A minibinder for an acylphosphatase from Lachnospiraceae

The target was an acylphosphatase from Lachnospiraceae, a small enzyme of a family that hydrolyses acyl phosphates. The site lay along an exposed beta strand and the helix beside it, and the design was an 84-residue minibinder. Every structure and binding outcome here came from computation rather than experiment.

The target sequence was: MANRKLIRQHMKITGRVQGVGFRYRARYAASNLGVTGWVKNEWDGSVALEAQGTIDQIDQMLKLINQSPYIQITWIDRKEVEISTCDTDFHIR

The starting binder was: DEEEEEAEVEVGGRTFRLRIRLVPASPGSPYSVIYIDLYIPANGEVSDEEIERAVEKLERLAEEARRRNPNVIFVLRHVEEPPQ

The two are predicted to dock like this:
């Protein structure tokens, strides 16, 4: 069972998401799950998150991030993008 | 089961189709999630700028709705519309 197809998603995440440990929590979650990609703070107060893995891995990553009492996600704009072979780990930009 | 609803949003004279699904809060999950599927025509008739304007309008509408229901997370997904 489970969806084993590798996908890559670009996500714009809004809420109380900067200055609250989001990027470090994302990297920790990604490392534990085997998700590759990157996370970056944007000028408008949002966080850009690109994640490559199965849909279940990406959803679990978001769930782990949202468990923080300091992070309050209110909006996620997520779309599929092409798979990348240039990112072999998950890093903070 | 969650409820689904079809809707539309109009931006700059263009109408985008939406599918909206609510997953209500439950024991162990203190927030509701509203999924919004934004259908994008596959044939390239819609520019990136038009899509961005639609996304911005939907985010603004979500913020207005959240004032009434503050424990809601909105999740937007971009869905390529198949030819019909």
């Amino acid at each position: 069972m489970a969806n084993r197809k590798l996908i890559r998603q670009h996500m714009k995440i809004t809420g109380r998401v900067q200055g609250v440990g989001f990027r470090y929590r994302a990297r920790y979650a990604a490392s534990n799950l085997g998700v590759t990609g990157w996370v970056k703070n944007e000028w408008d107060g949002s966080v850009a998150l690109e994640a490559q893995g199965t849909i279940d891995q990406i959803d679990q990553m978001l769930k782990l991030i949202n468990q923080s009492p300091y992070i309050q996600i209110t909006w996620i704009d997520r779309k599929e993008v092409e798979i990348s072979t240039c990112d072999t780990d998950f890093h903070i930009r | 089961d969650e409820e689904e609803e079809e809707a539309e949003v109009e931006v700059g004279g263009r109408t985008f189709r939406l599918r909206i699904r609510l997953v209500p809060a439950s024991p162990g999950s203190p927030y509701s999630v509203i999924y919004i599927d934004l259908y994008i025509p596959a044939n390239g008739e819609v520019s990136d700028e038009e899509i961005e304007r639609a996304v911005e309008k939907l985010e603004r509408l979500a913020e207005e709705a959240r004032r009434r229901n503050p424990n809601v997370i909105f999740v937007l997904r971009h869905v390529e519309e198949p030819p019909q």

In the starting model, the binder's fourth strand paired with the target's strand, through backbone hydrogen bonds from binder Phe74 and Leu76 to target Thr74, Ile76 and Arg78. The binder's first helix lay over target Trp75. All changes were made in the binder, and each mutant was built on and compared with the best design so far, which I will call the baseline.

The first mutant combined Arg19His, Val55Thr, Glu59Arg and Ile73Leu. Arg19, on the second strand, had no steady target contact. On the helix, Val55 grazed target Trp75 and Asp77, while Glu59 hydrogen-bonded to target Thr14 and rested on Trp75. Binder Ile73, on the fourth strand, met the target's own Ile73. Set against the baseline, this was predicted to be a far weaker binder. Leu73 reached more of the target strand, but the Thr14 bond disappeared, and binder His78 lost target Asp77 and Lys79. Those losses may have mattered, though no single change could be blamed.

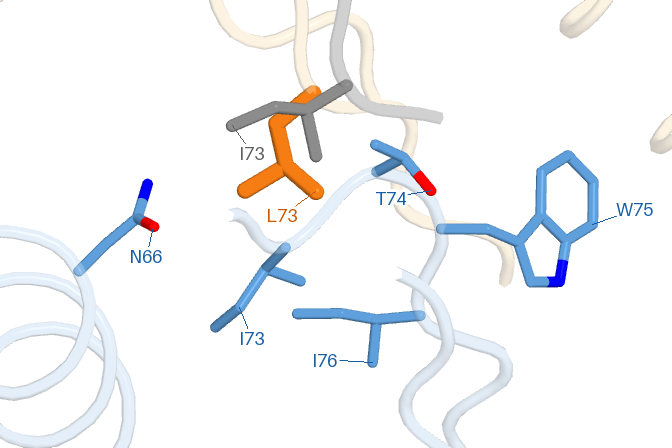
Ile73Leu is shown near target Asn66 and Ile73 to Ile76, with the old side chain gray, the new one orange and the target's residues blue. Dashes in these pictures mark polar contacts in a single prediction; some don't hold up in repeat predictions, and the text doesn't count them.

Next came Val55Leu, Glu59Gln and Arg77His, at the same two helix positions near target Trp75 and at a strand residue lying against target Arg78. With these, the predicted association seemed to deteriorate sharply. The binder could not be placed reliably, so there were no contacts to explain why.

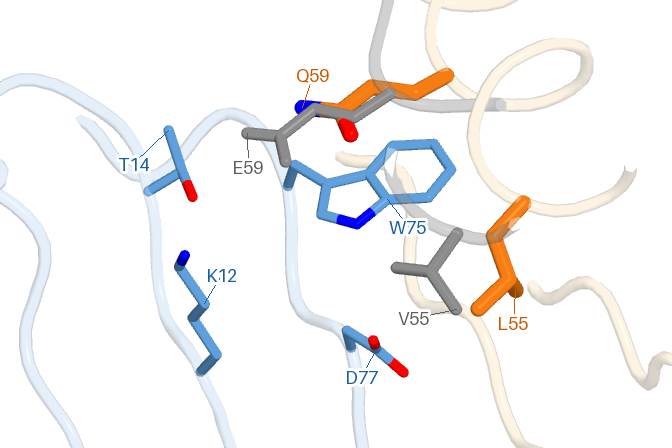
Glu59Gln and Val55Leu are shown with target Lys12, Thr14, Trp75 and Asp77.

Glu59Lys and Ala62Ile altered two helix residues covering target Trp75, while Val75Gln replaced a strand residue touching target Ile76 and Arg78. Introduced into the baseline, they produced a large loss in predicted binding, with no dependable arrangement of the complex. Crowding the tryptophan or making a nonpolar contact polar could have contributed.

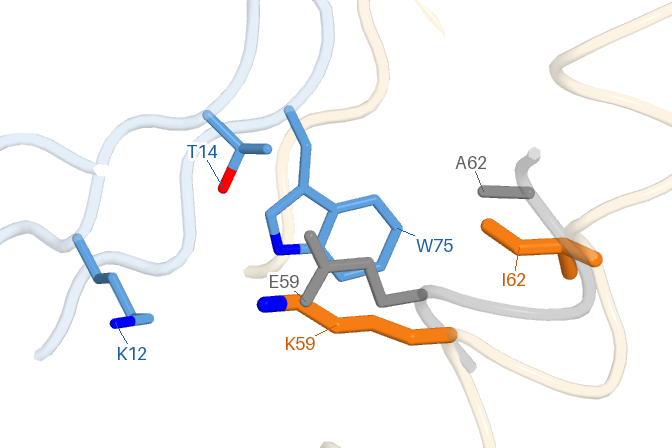
Glu59Lys and Ala62Ile are shown with target Lys12, Thr14 and Trp75.

Leu76Arg came alone. Besides pairing through its backbone, the leucine laid its side chain against target Trp75 and Asp77. The direction of predicted binding was steeply downward, and the binder's position became uncertain. A long, charged side chain probably fitted poorly against the tryptophan here, even with an aspartate nearby.

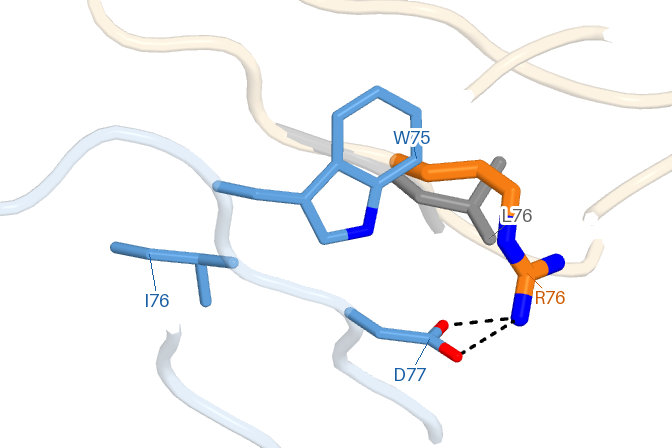
Leu76Arg is shown with target Trp75, Ile76 and Asp77.

Leu76Phe changed the same leucine, together with Ile36Met at a third-strand residue that brushed target Trp75. For this mutant, modelled binding probably deteriorated a great deal. No convincing complex emerged. Hydrophobicity alone may not have been enough at binder position 76, although the methionine could also have been responsible.

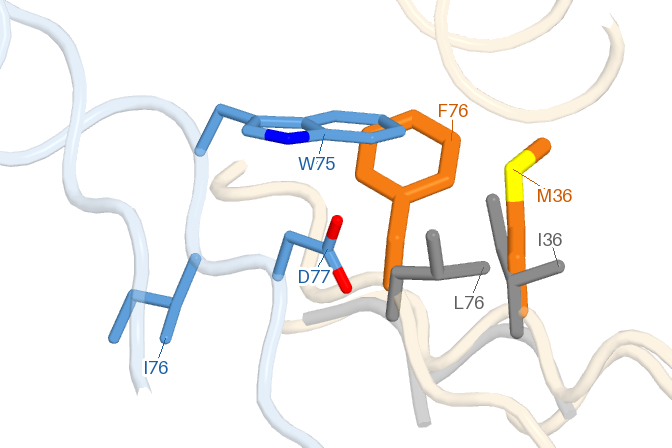
Leu76Phe and Ile36Met are laid onto the earlier design's pose beside target Trp75, Ile76 and Asp77.

Glu59Thr, Phe74Leu, Val75Trp and Leu76Ala replaced three residues surrounding target Trp75 and the valine facing target Ile76 and Arg78. Relative to the baseline, they made the predicted interaction far weaker, leaving no trustworthy placement. Reshaping so much of the central strand plausibly spoiled its fit.

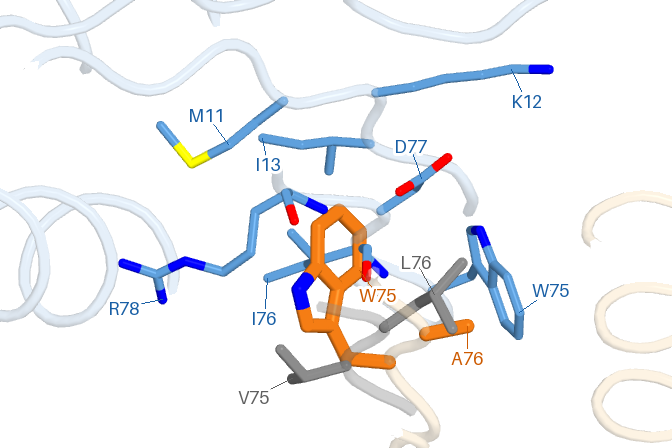
Val75Trp and Leu76Ala are laid onto the earlier design's pose beside target Met11 to Ile13 and Trp75 to Arg78.

Ser29Glu changed a loop residue with no steady target contact, and Glu59Arg again replaced the partner of target Thr14 and Trp75. Set against the baseline, this mutant was predicted to be a stronger binder, and both changes were carried forward. Glu29 formed a salt bridge with Lys63 on the target helix, while Arg59 stayed against Trp75 without bonding to Thr14. The new charge pair was a likely contributor, though it was not isolated, and the Thr14 bond was evidently dispensable here.

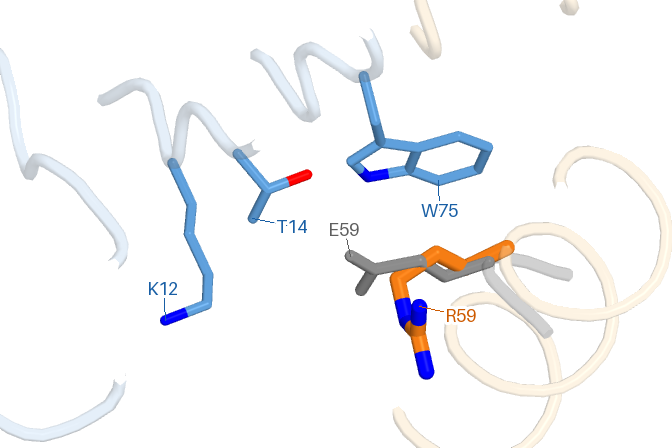
Glu59Arg is shown with target Lys12, Thr14 and Trp75.

Then came Leu58Val, Arg66Lys, Phe74Asn and Leu76Tyr. On the helix, Leu58 skimmed target Trp75 and Arg66 leaned on target Thr74, while Phe74 and Leu76 met Trp75 from the strand. With these changes, the computed association seemed to deteriorate severely. The complex was too uncertain to read, but more polar strand residues may have disrupted the packing around the tryptophan.

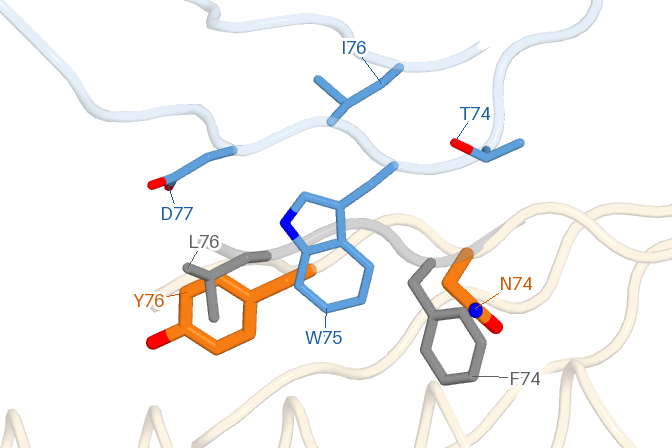
Leu76Tyr and Phe74Asn are shown with target Thr74, Trp75, Ile76 and Asp77.

Another mutant carried Asp48Glu, Val72Thr, Ile73Leu and Val75Ile. Asp48, on the helix, had no lasting target contact. Along the strand, Val72 brushed target Thr74, Ile73 met target Ile73, and Val75 met target Ile76 and Arg78. Introduced into the baseline, the changes produced a gain in predicted binding, and all four were kept. Leu73 now also touched target Thr74 and Ile76, while the other positions kept their partners. Fuller nonpolar packing around target Ile76 was a reasonable explanation, although Leu73 had not saved the first mutant.

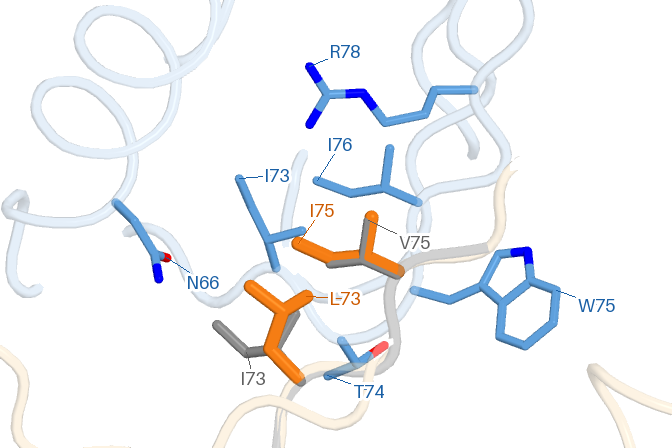
Ile73Leu and Val75Ile are shown with target Asn66, Ile73 to Ile76 and Arg78.

Arg66Ala and Arg77Asn removed two arginines, the first resting on target Thr74 and the second by now hardly reaching target Arg78. Predicted binding showed essentially no movement, and the baseline stayed. Ala66 lost its contact, while Asn77 hydrogen-bonded to target Arg78 and binder His78 gained a backbone bond to it. The effects may have cancelled, or each may have been small.

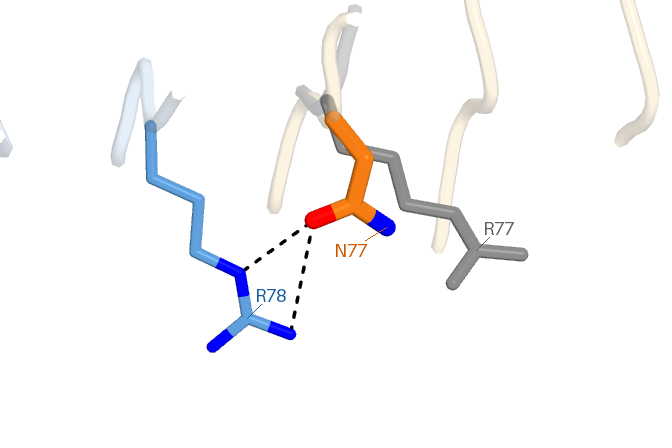
Arg77Asn is shown with target Arg78.

Arg77Asp, on its own, changed that same arginine near target Arg78. For this mutant, modelled binding probably improved, and it became the baseline. Asp77 lay against Arg78 and formed a salt bridge with it, and binder His78 again gained its backbone bond. Since that bond had also appeared with asparagine, the likelier reason was the exchange of like charges for opposite ones.

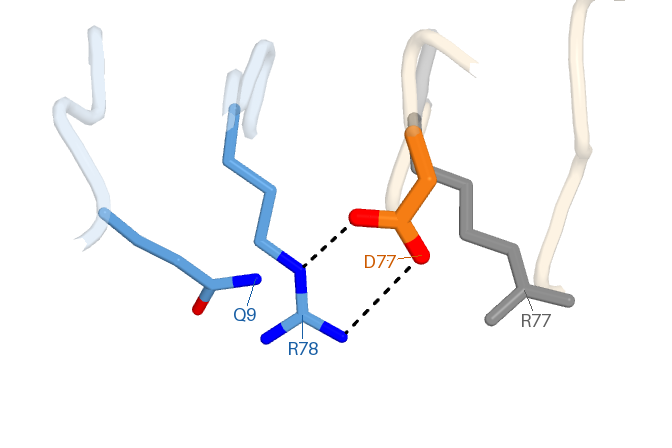
Arg77Asp is shown with target Gln9 and Arg78.

Arg59Gly, Arg66Lys, Ile75Met and Leu76Val followed. The two arginines had touched target Trp75 and Thr74 respectively, and the two strand residues together covered target Trp75 to Arg78. Relative to the baseline, the changes made the predicted interaction much weaker. The strands still paired, but Gly59 scarcely reached Trp75, Val76 lost target Asp77, and binder Glu29 no longer packed against target Lys63. Backbone pairing apparently could not make up for thinner packing, and glycine may also have loosened the helix.

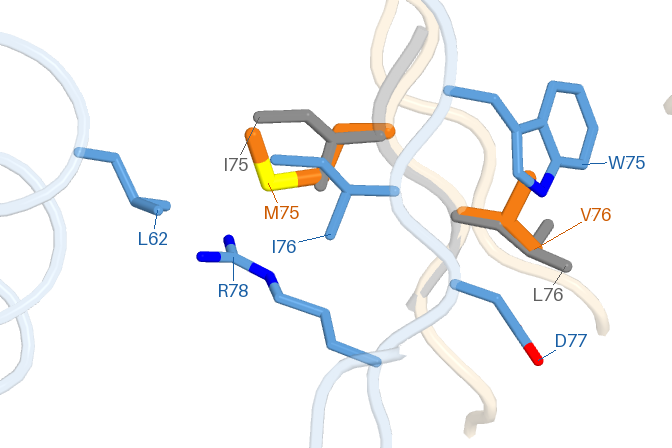
Leu76Val and Ile75Met are shown with target Leu62 and Trp75 to Arg78.

Ala62Arg, Leu73Met, Phe74Ile and Leu76Arg altered three neighbours of target Trp75 and the leucine facing target Ile73, Thr74 and Ile76. Set against the baseline, this was predicted to be a much weaker binder, with no reliable bound position. Leu76Arg had been damaging alone and may have sufficed here.

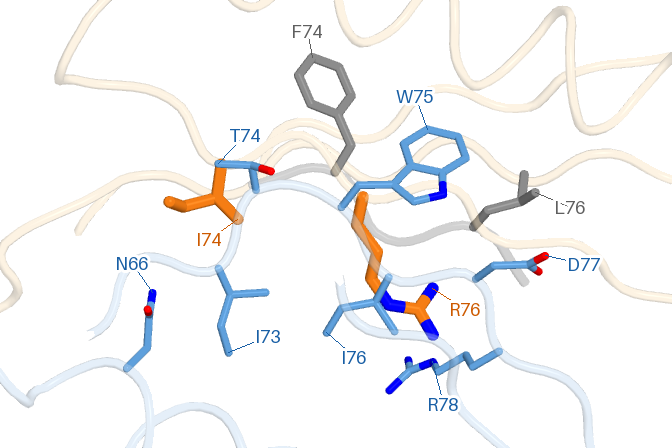
Leu76Arg and Phe74Ile are laid onto the earlier design's pose beside target Asn66 and Ile73 to Arg78.

Tyr31Glu, Arg59Lys, Leu73Tyr and His78Leu spanned the interface. The loop's Tyr31 lay on target Asn66, Arg59 on target Trp75, and Leu73 on target Ile73, Thr74 and Ile76, while His78 engaged target Asp77, Arg78 and Lys79. With these changes, the predicted association seemed to deteriorate greatly. Glu31 hydrogen-bonded to target Asn66 and Gln72, and Lys59 kept Trp75, but Tyr73 lost Ile76 and Leu78 retained only its backbone bond. The new polar contacts apparently did not offset losses at both ends of the strand.

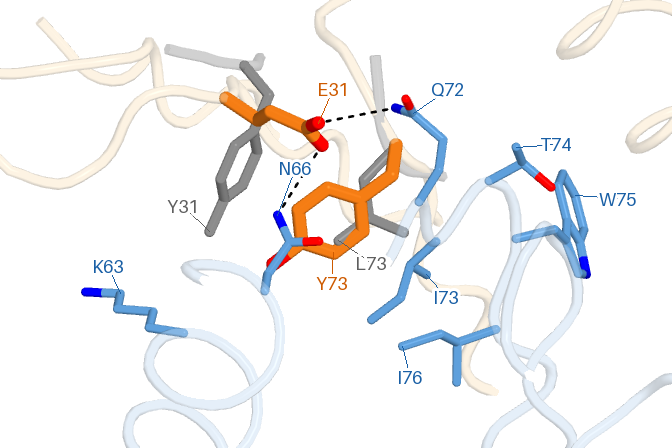
Leu73Tyr and Tyr31Glu are shown with target Lys63, Asn66 and Gln72 to Ile76.

Next were Asp1Ser, Tyr31Phe and Val33Ile. Of the old residues, only Tyr31 had a steady partner, target Asn66. Introduced into the baseline, the three produced a gain in predicted binding and were retained. Ser1 made no steady contact. Phe31 kept Asn66 and joined Ile33, on the third strand, against target Lys63, while binder Tyr35 gained a hydrogen bond to target Asp59. Binder Leu73 and Asp77 gave up some packing. Lysine has a long hydrocarbon stem, and covering it with nonpolar groups may have outweighed that cost.

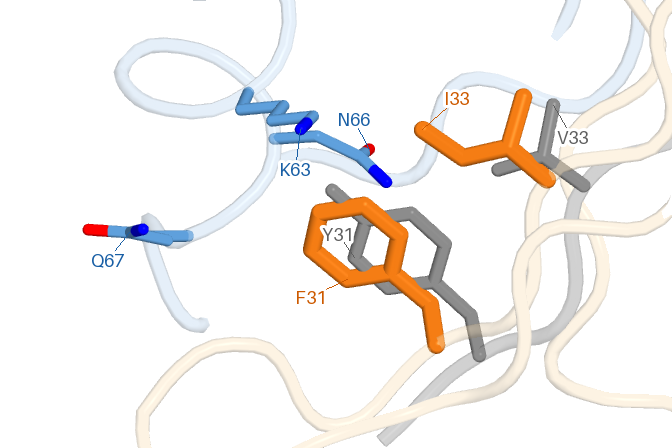
Tyr31Phe and Val33Ile are shown with target Lys63, Asn66 and Gln67.

Val55Ala shortened the helix residue that grazed target Trp75 and Asp77. Predicted binding stayed about level, and the valine was kept. Alanine made the same glancing contacts, and binder Asp77 regained its packing against target Arg78. The valine's extra bulk probably contributed little.

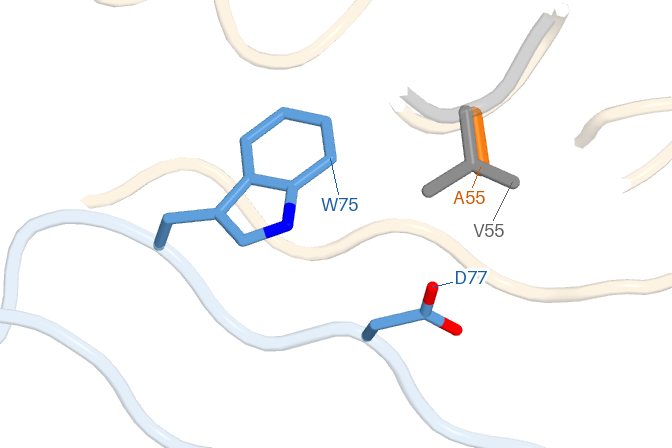
Val55Ala is shown with target Trp75 and Asp77.

Phe74Arg replaced the strand residue whose ring lay on target Trp75 and whose backbone bonded to target Thr74 and Ile76. For this mutant, modelled binding probably deteriorated. Arg74 kept Trp75 and the Ile76 bond but lost the Thr74 bond. Although binder Ile36 and Leu58 now packed against the tryptophan, the shorter strand pairing may have mattered more.

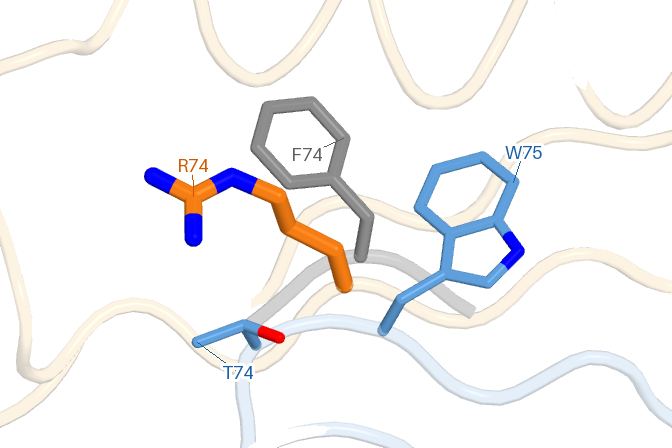
Phe74Arg is shown with target Thr74 and Trp75.

Glu29Ser, Phe31Tyr, Arg59Glu and Asp77Arg restored four starting residues. Glu29 and Asp77 had formed salt bridges with target Lys63 and Arg78, Phe31 had touched target Lys63 and Asn66, and Arg59 had covered target Trp75. Relative to the baseline, the changes made the predicted interaction far weaker. Hydrogen bonds to target Thr14 and Asn66 returned, but both salt bridges vanished, binder Ile33 and Tyr35 lost their contacts with the target helix, and Leu73 traded target Ile76 for Thr74. This suggested that the charge pairs and packing were together worth more than the restored bonds.

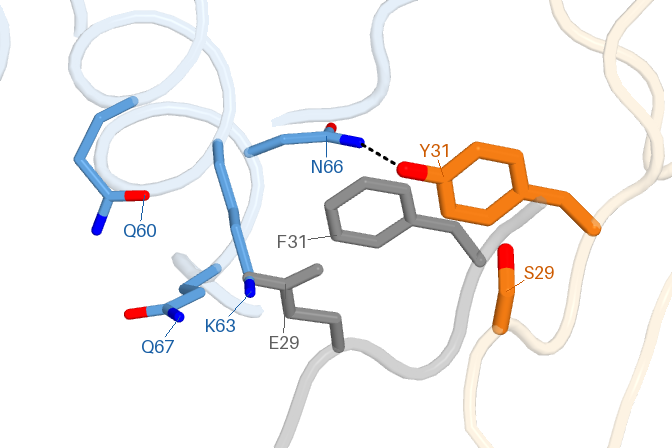
Phe31Tyr and Glu29Ser are shown with target Gln60, Lys63, Asn66 and Gln67.

The best design overall therefore carried Asp1Ser, Ser29Glu, Tyr31Phe, Val33Ile, Asp48Glu, Glu59Arg, Val72Thr, Ile73Leu, Val75Ile and Arg77Asp. It was predicted to bind far better than the start, with a confidently modelled interface.

Its sequence was: SEEEEEAEVEVGGRTFRLRIRLVPASPGEPFSIIYIDLYIPANGEVSEEEIERAVEKLRRLAEEARRRNPNTLFILDHVEEPPQ

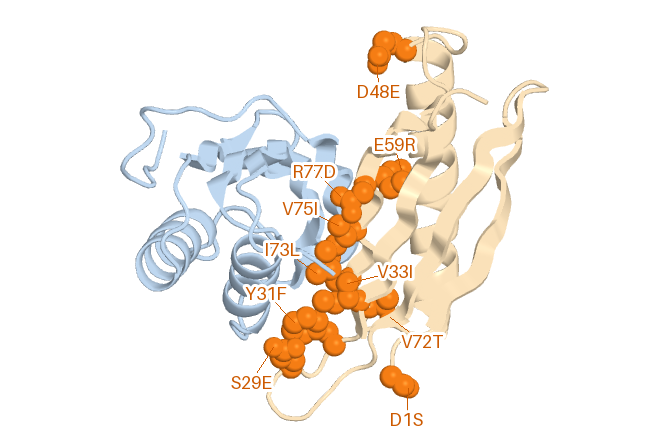
The whole final complex is shown with the target pale blue, the binder pale orange and the side chains that differ from the start as orange spheres.

So what did this target want? The predictions favored a binder strand paired with the target's exposed strand, with binder Phe74 and Leu76 against target Trp75 and the helix residues Arg59 and Ala62 covering it. They favored aliphatic side chains at binder positions 73 and 75 against target Ile76, and histidine at 78 beside target Asp77 and Lys79. Around that core, they favored acids at binder positions 77 and 29, facing target Arg78 and Lys63, and nonpolar residues at 31 and 33 along that lysine. Among the gains, only Arg77Asp was isolated. The things to avoid, by these predictions, were arginine at binder positions 74 and 76, a positive charge facing target Arg78, and trading core packing for outlying hydrogen bonds. Above all, they favored leaving binder Leu76 in place, since every mutant that replaced it fared far worse.